The starting design is a 64-residue minibinder that rests two helices and a long C-terminal loop against its target, a NUDIX domain-containing protein.

Target: MRFCPKCGNGLIWKDIDGKSRKACSSDGCPYVFWDNPTPVVAAVVEYEGDVVLVRNKGWPEKMFGLISGFLEKGESPDDAVLREVREELDLDGTIESFIGYYPFFEMNQLILAFSVITRGTIRMGDELEEYRRVSPAKLKPWPFGTGPAVKDWLLKKGVSQY

Starting design: SKEELEKEIEEIKKKLYELTNKLFKTKDPKEIKELSDEIIKLQKELSEKTGRIVFFVVNIDNFQ

In silico complex, binder last:
């Protein structure tokens, strides 16, 4: 963010309570860009005993991840994750559990991860390019982002050798 | 230029493919951290250059 959303003037680095933060350069504007972490919801989608992984349009070939999306204004995380599952896969989902929260500092995100049991027939939404069904026995967690949530899910299921 | 940007994006995608393959083949904690840091940096750069959100990409070939 390079410009103040209140008045349109440039943002400059200021020392605010011992931290360097972007603030409005205009003398009369109190705006501070706090750069709060962005809430993200993510789903370990269970479909007929498999985990569904997805590749969004614009992602590299063979690169997949969990169903994920931004939390919207006025939306609970539970509702957000079920909305993402319906939007992306056209499935009816039920929250099996809240897996946990996973800070992703490098992206300035807070990931809220859920296990979602689903029913129906998969139909990809407009944002998806591809999906894959992966048995829990073959699923290997990755060490960043949503990977720790996958690891915790596998441990709860009693499947993981990690 | 638009042409230069597209070339940079394809280079990032190719590197991501290579790094994620290496990540699942190594058990060395130092190498895992180094690969993870570079993968995250490249995913962030890809997101910025494409204007698309890149959420936590892994190489599906590693789940065979």

The helices cover target P60, M63, P143 and F144. The loop pairs its backbone with target K62 and F64 and sets three phenylalanines against largely nonpolar surfaces. All structures and binding outcomes here come from computation, and none has been measured. Each mutant of the binder is built from, and compared with, the best so far, called the working design.

## F56D + I60R

F56D + I60R is predicted to be strongly deleterious. The aspartate hydrogen-bonds to target T146 but gives up the ring's packing against F104, I111 and G145. The arginine forms a salt bridge with target E130, yet lies beside the positive K62 and R132. Lost packing and charge repulsion may both contribute.

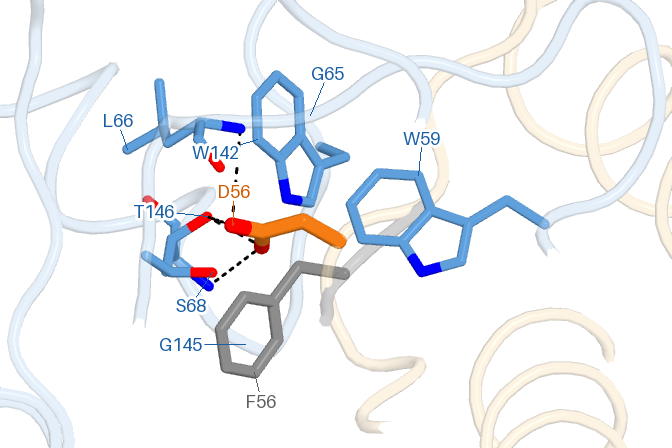
F56D near target W142, G145 and T146, with the old side chain gray, the new one orange and the target's residues blue. The close-ups each come from a single predicted structure, whose polar contacts are dashed; the text goes by what most predictions agree on, which may be fewer bonds.

## F55L + N59P

Computed binding is essentially unchanged by F55L + N59P. Leucine only grazes the target where phenylalanine covered V40, W59 and S68 through F70, while proline keeps the contact with target M63. The contacts do not explain why this loss is tolerated. The starting design stays.

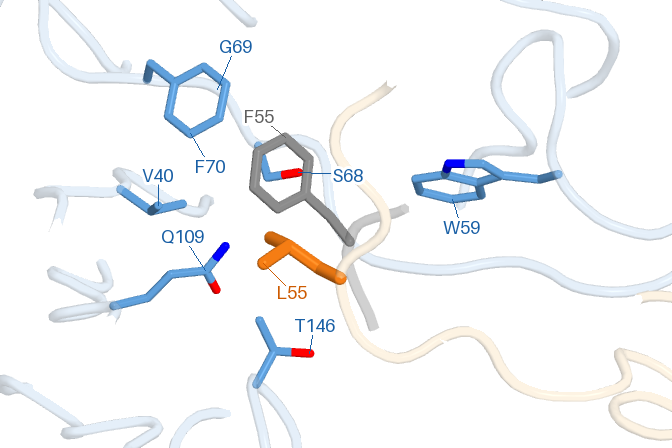
F55L beside target V40, W59, S68 and F70.

## L16M + F56Y

L16M + F56Y is predicted to impair binding. Methionine makes firmer contact with target P60, but tyrosine loses the packing against target F104 and I111, perhaps because its hydroxyl does not fit where the phenyl ring sat.

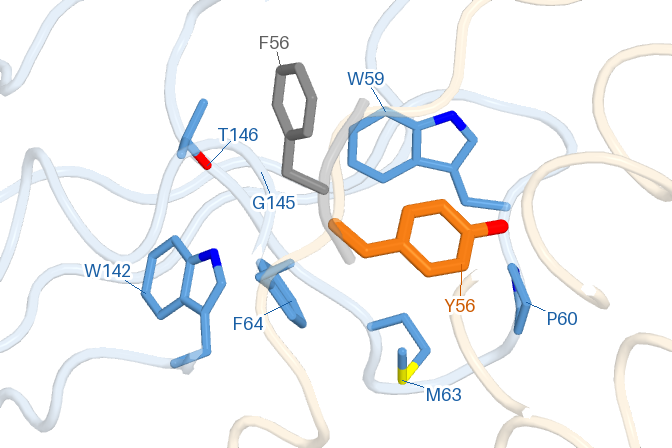
F56Y with target F64, W142 and T146.

## F55L + F56H

With F55L + F56H, computed binding goes down. Histidine retains the contacts of binder F56, whereas leucine again sheds those of F55. Since F55L was tolerated alongside N59P, the more polar histidine may be at fault, although this pair cannot establish that.

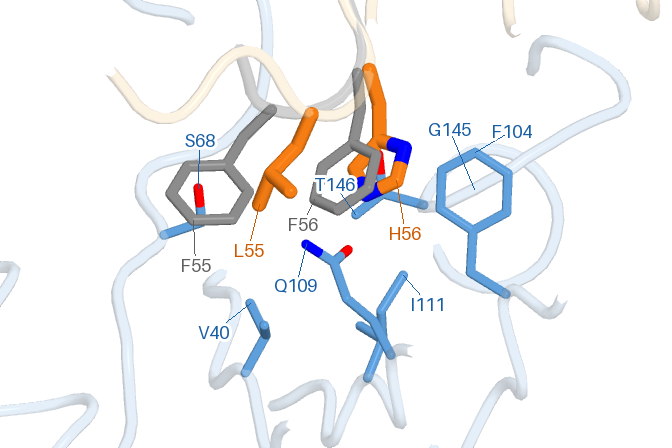
F55L and F56H among target V40, F104, I111 and T146.

## I40F + V58L

I40F + V58L is predicted to destabilize the complex severely. The phenylalanine trades target F144 for M107. The leucine reaches target L53, while binder F63 loses its hold on target L53 and V134. Larger side chains may be displacing packing that already fits.

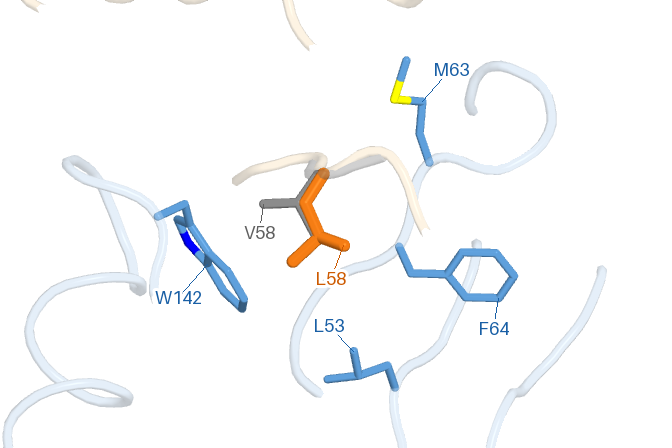
V58L beside target L53, F64 and W142.

## Q43M + V57P

The pair Q43M + V57P is predicted to be harmful. Methionine settles against target F144 and proline adds target F64, while binder F55 exchanges target W59 for Q109. These contacts, mostly gains, offer no clear reason for the decline.

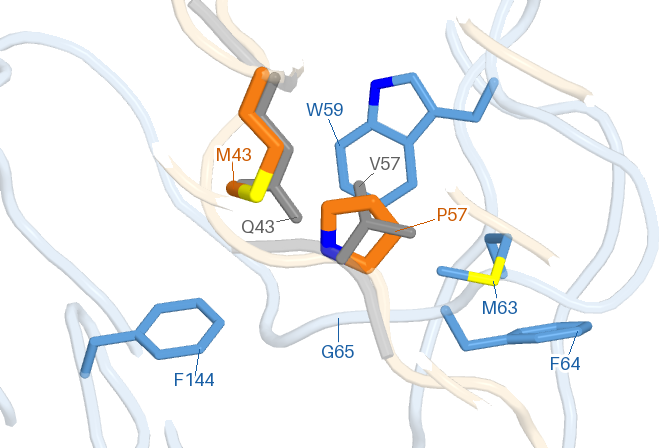
Q43M and V57P with target W59, F64 and F144.

## N62R

On its own, N62R is predicted to impair binding. The hydrogen bond from the binder backbone to target K140 disappears, and arginine only brushes that lysine. A positive side chain is plausibly unwelcome beside another.

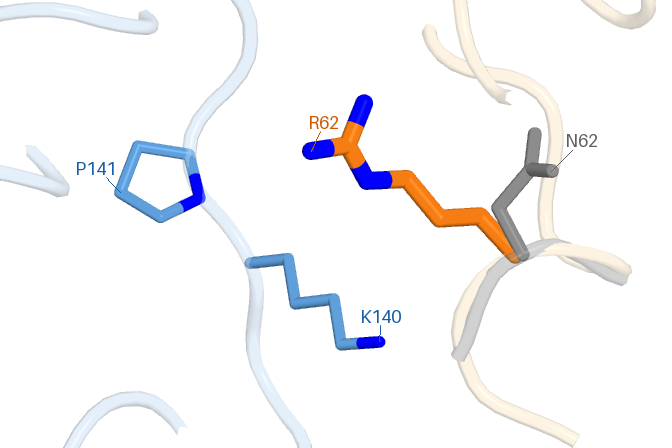
N62R near target K140 and P141.

## F24K + S36N

Computed binding drops sharply with F24K + S36N. Lysine abandons the ring's contacts with target K140 and W142, asparagine sits more loosely than serine on target F144, and binder L23 loses target P143. Both helices appear to loosen their grip on this stretch.

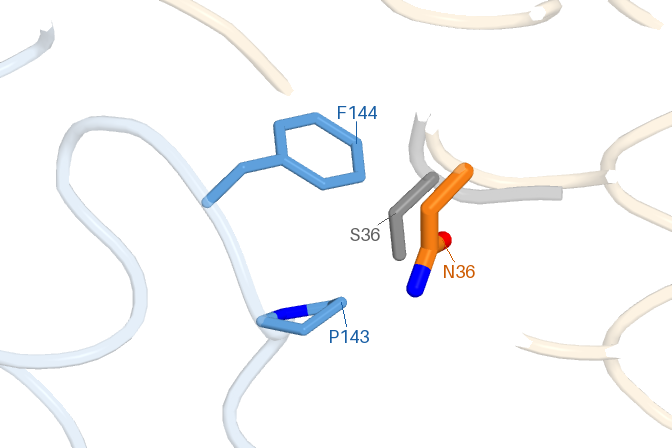
S36N beside target P143 and F144.

## F56N + N59P

F56N + N59P is predicted to be beneficial and becomes the working design. Asparagine keeps contact with target F104, G145 and T146 and hydrogen-bonds to the T146 backbone, without the charge that aspartate brought. Proline stays on target M63 and may stiffen the loop. Neither mutation can be credited alone.

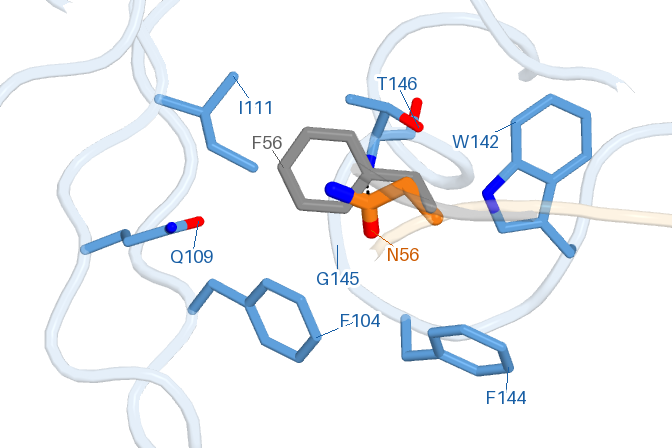
F56N among target F104, G145 and T146.

## F24Y + V58E

F24Y + V58E is predicted to be very harmful. Tyrosine keeps target K140 but loses W142. Glutamate preserves the backbone pairing with target F64, yet puts a charge against W142 where valine offered hydrocarbon, probably at a high cost in lost hydration.

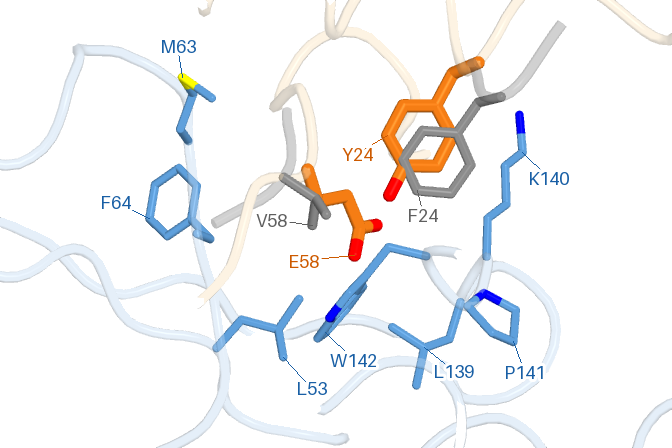
F24Y and V58E with target F64, K140 and W142.

## Y17D + N56A

For Y17D + N56A, computed binding falls steeply. Aspartate scarcely reaches target K62 and M63, on which the tyrosine lay, and alanine cannot make the side-chain hydrogen bond to target T146. Either loss could matter.

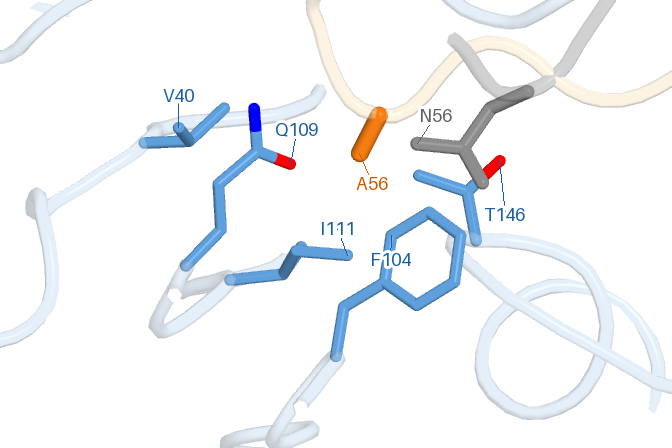
N56A near target F104 and T146, with the old binder laid onto the new pose.

## I39L + K44M

I39L + K44M is predicted to destabilize the complex. Leucine, branched differently from isoleucine, makes little contact with target F144. Methionine still meets target M107 but lacks the amino group that hydrogen-bonded to the E106 backbone.

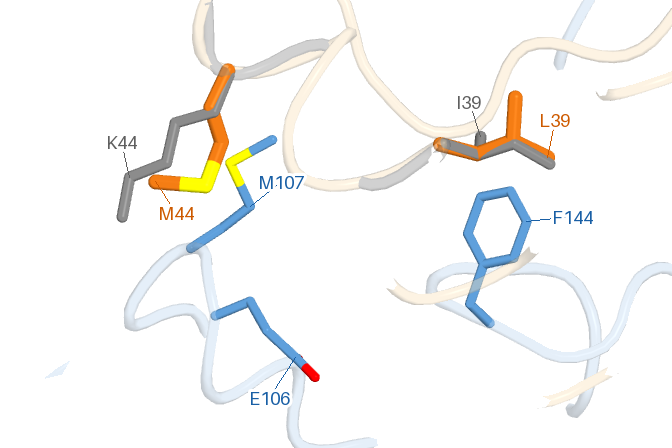
I39L and K44M beside target E106, M107 and F144.

## T20R + R52Q

A large fall in computed binding follows T20R + R52Q. Glutamine keeps the hydrogen bond to the backbone of target K57, but loses both the packing there and the working design's salt bridge to target E127. The new arginine brings a bulky, charged side chain to target M63 and F144, probably a poor match.

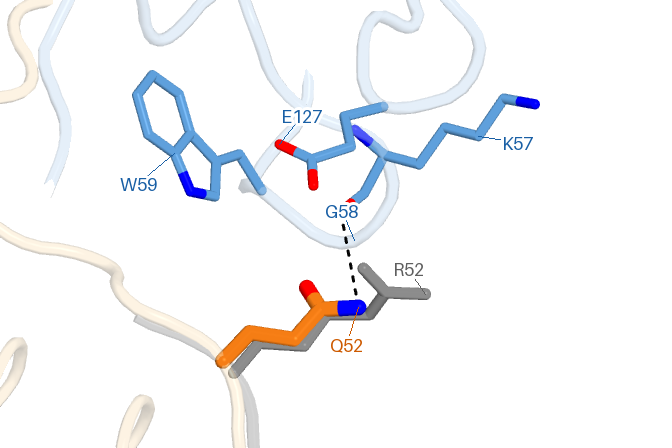
R52Q with target K57 and E127.

## Q43W + I60V

Q43W + I60V is predicted to be deleterious. Tryptophan reaches target P60. Valine still touches target F64 and R132, but its backbone hydrogen bond to K62 is gone, as is the one from binder I53 to target W59. Weaker anchoring of the loop may outweigh the added packing.

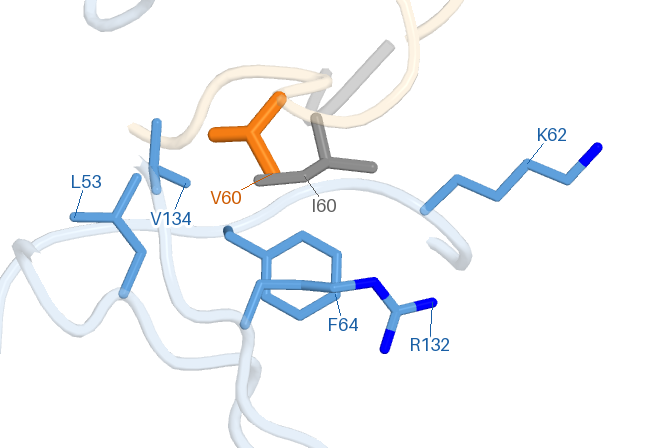
I60V among target K62, F64 and R132.

## R52Y + I53Y

R52Y + I53Y is predicted to improve binding, and both mutations are carried forward. Binder Y52 gives up the salt bridge and hydrogen bond of arginine but lies across target K57 and G58. Binder Y53 keeps the contacts with target W59 and F70 and adds a hydrogen bond to Q109. Broad rings with polar tips seem to suit this mixed surface.

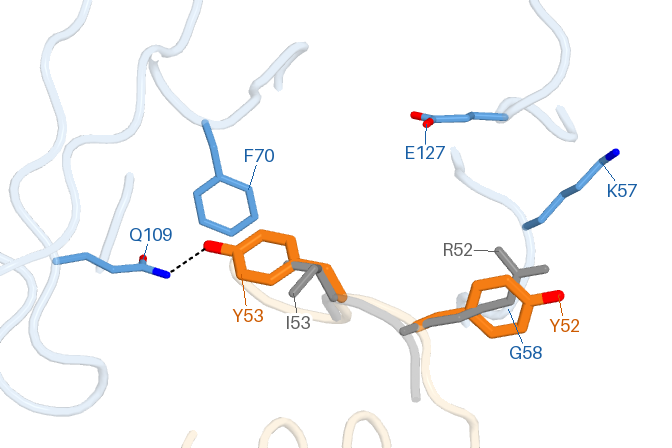
R52Y and I53Y with target K57, G58, F70 and Q109.

## V57P

V57P alone is predicted to stabilize the complex and joins the working design. Proline adds target F64 to the existing W59 and M63 contacts, and may hold the loop in its bound shape. Its earlier poor showing could reflect either the accompanying Q43M or the different loop sequence.

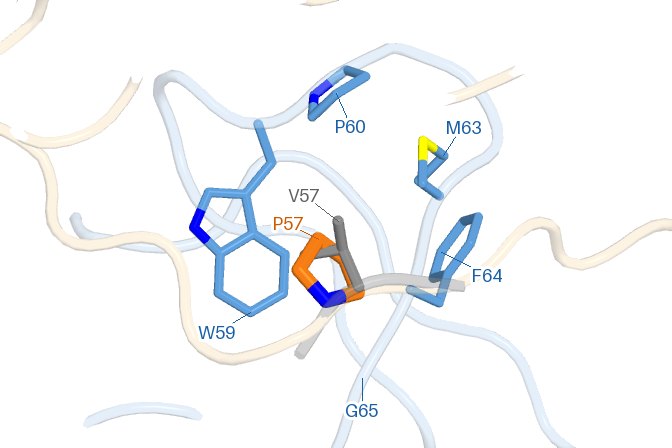
V57P beside target W59, M63 and F64.

## K15R + N62A

K15R + N62A is predicted to be neutral and is not retained. Binder position 15 has no lasting target contact with either side chain. Alanine restores a backbone hydrogen bond to target K140, while binder F63 loses target W142, changes that may cancel.

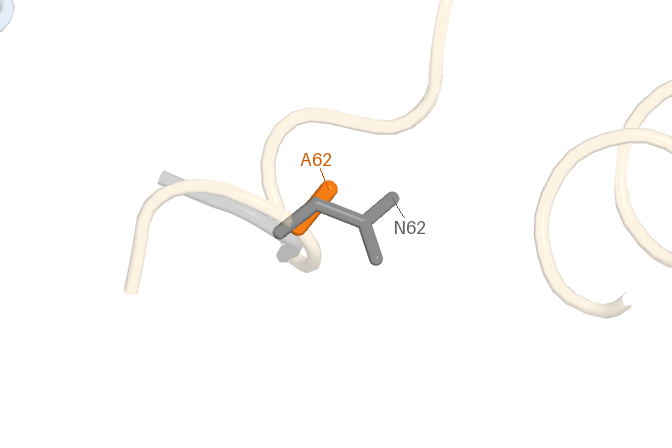
N62A, with no target residue near enough to draw.

## What the target wants

The best design carries R52Y + I53Y + F56N + V57P + N59P. Its modelled interface is confident, and its computed binding is far above that of the start.

Final design: SKEELEKEIEEIKKKLYELTNKLFKTKDPKEIKELSDEIIKLQKELSEKTGYYVFNPVPIDNFQ

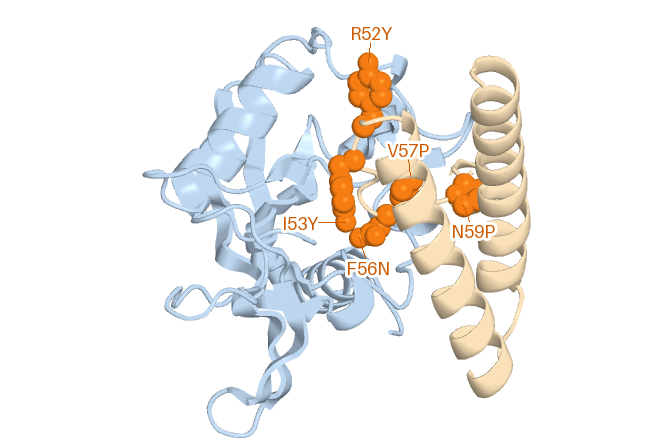
The final complex, with the target pale blue, the binder pale orange and the mutated side chains as orange spheres.

The predictions favor a loop anchored by backbone hydrogen bonds, from binder positions 53, 58 and 60 to target W59, F64 and K62 respectively. Around these anchors they favor tyrosines at 52 and 53, a small, uncharged hydrogen-bonding side chain at 56 facing target T146, and prolines at 57 and 59 over target M63. Only the benefit of V57P is seen in isolation. Compact, nonpolar V58 and I60 stay in the binder, as does F63 against target L53, V134 and L139.

On the helices, the predictions favor keeping aromatic Y17 on target K62 and M63, F24 on target K140 and W142, and I39 and I40 on target F144. Although the evidence comes mostly from paired mutations, they argue against new charges on nonpolar patches, arginines beside target K62, R132 or K140, and extra bulk at binder positions 40, 43 and 58.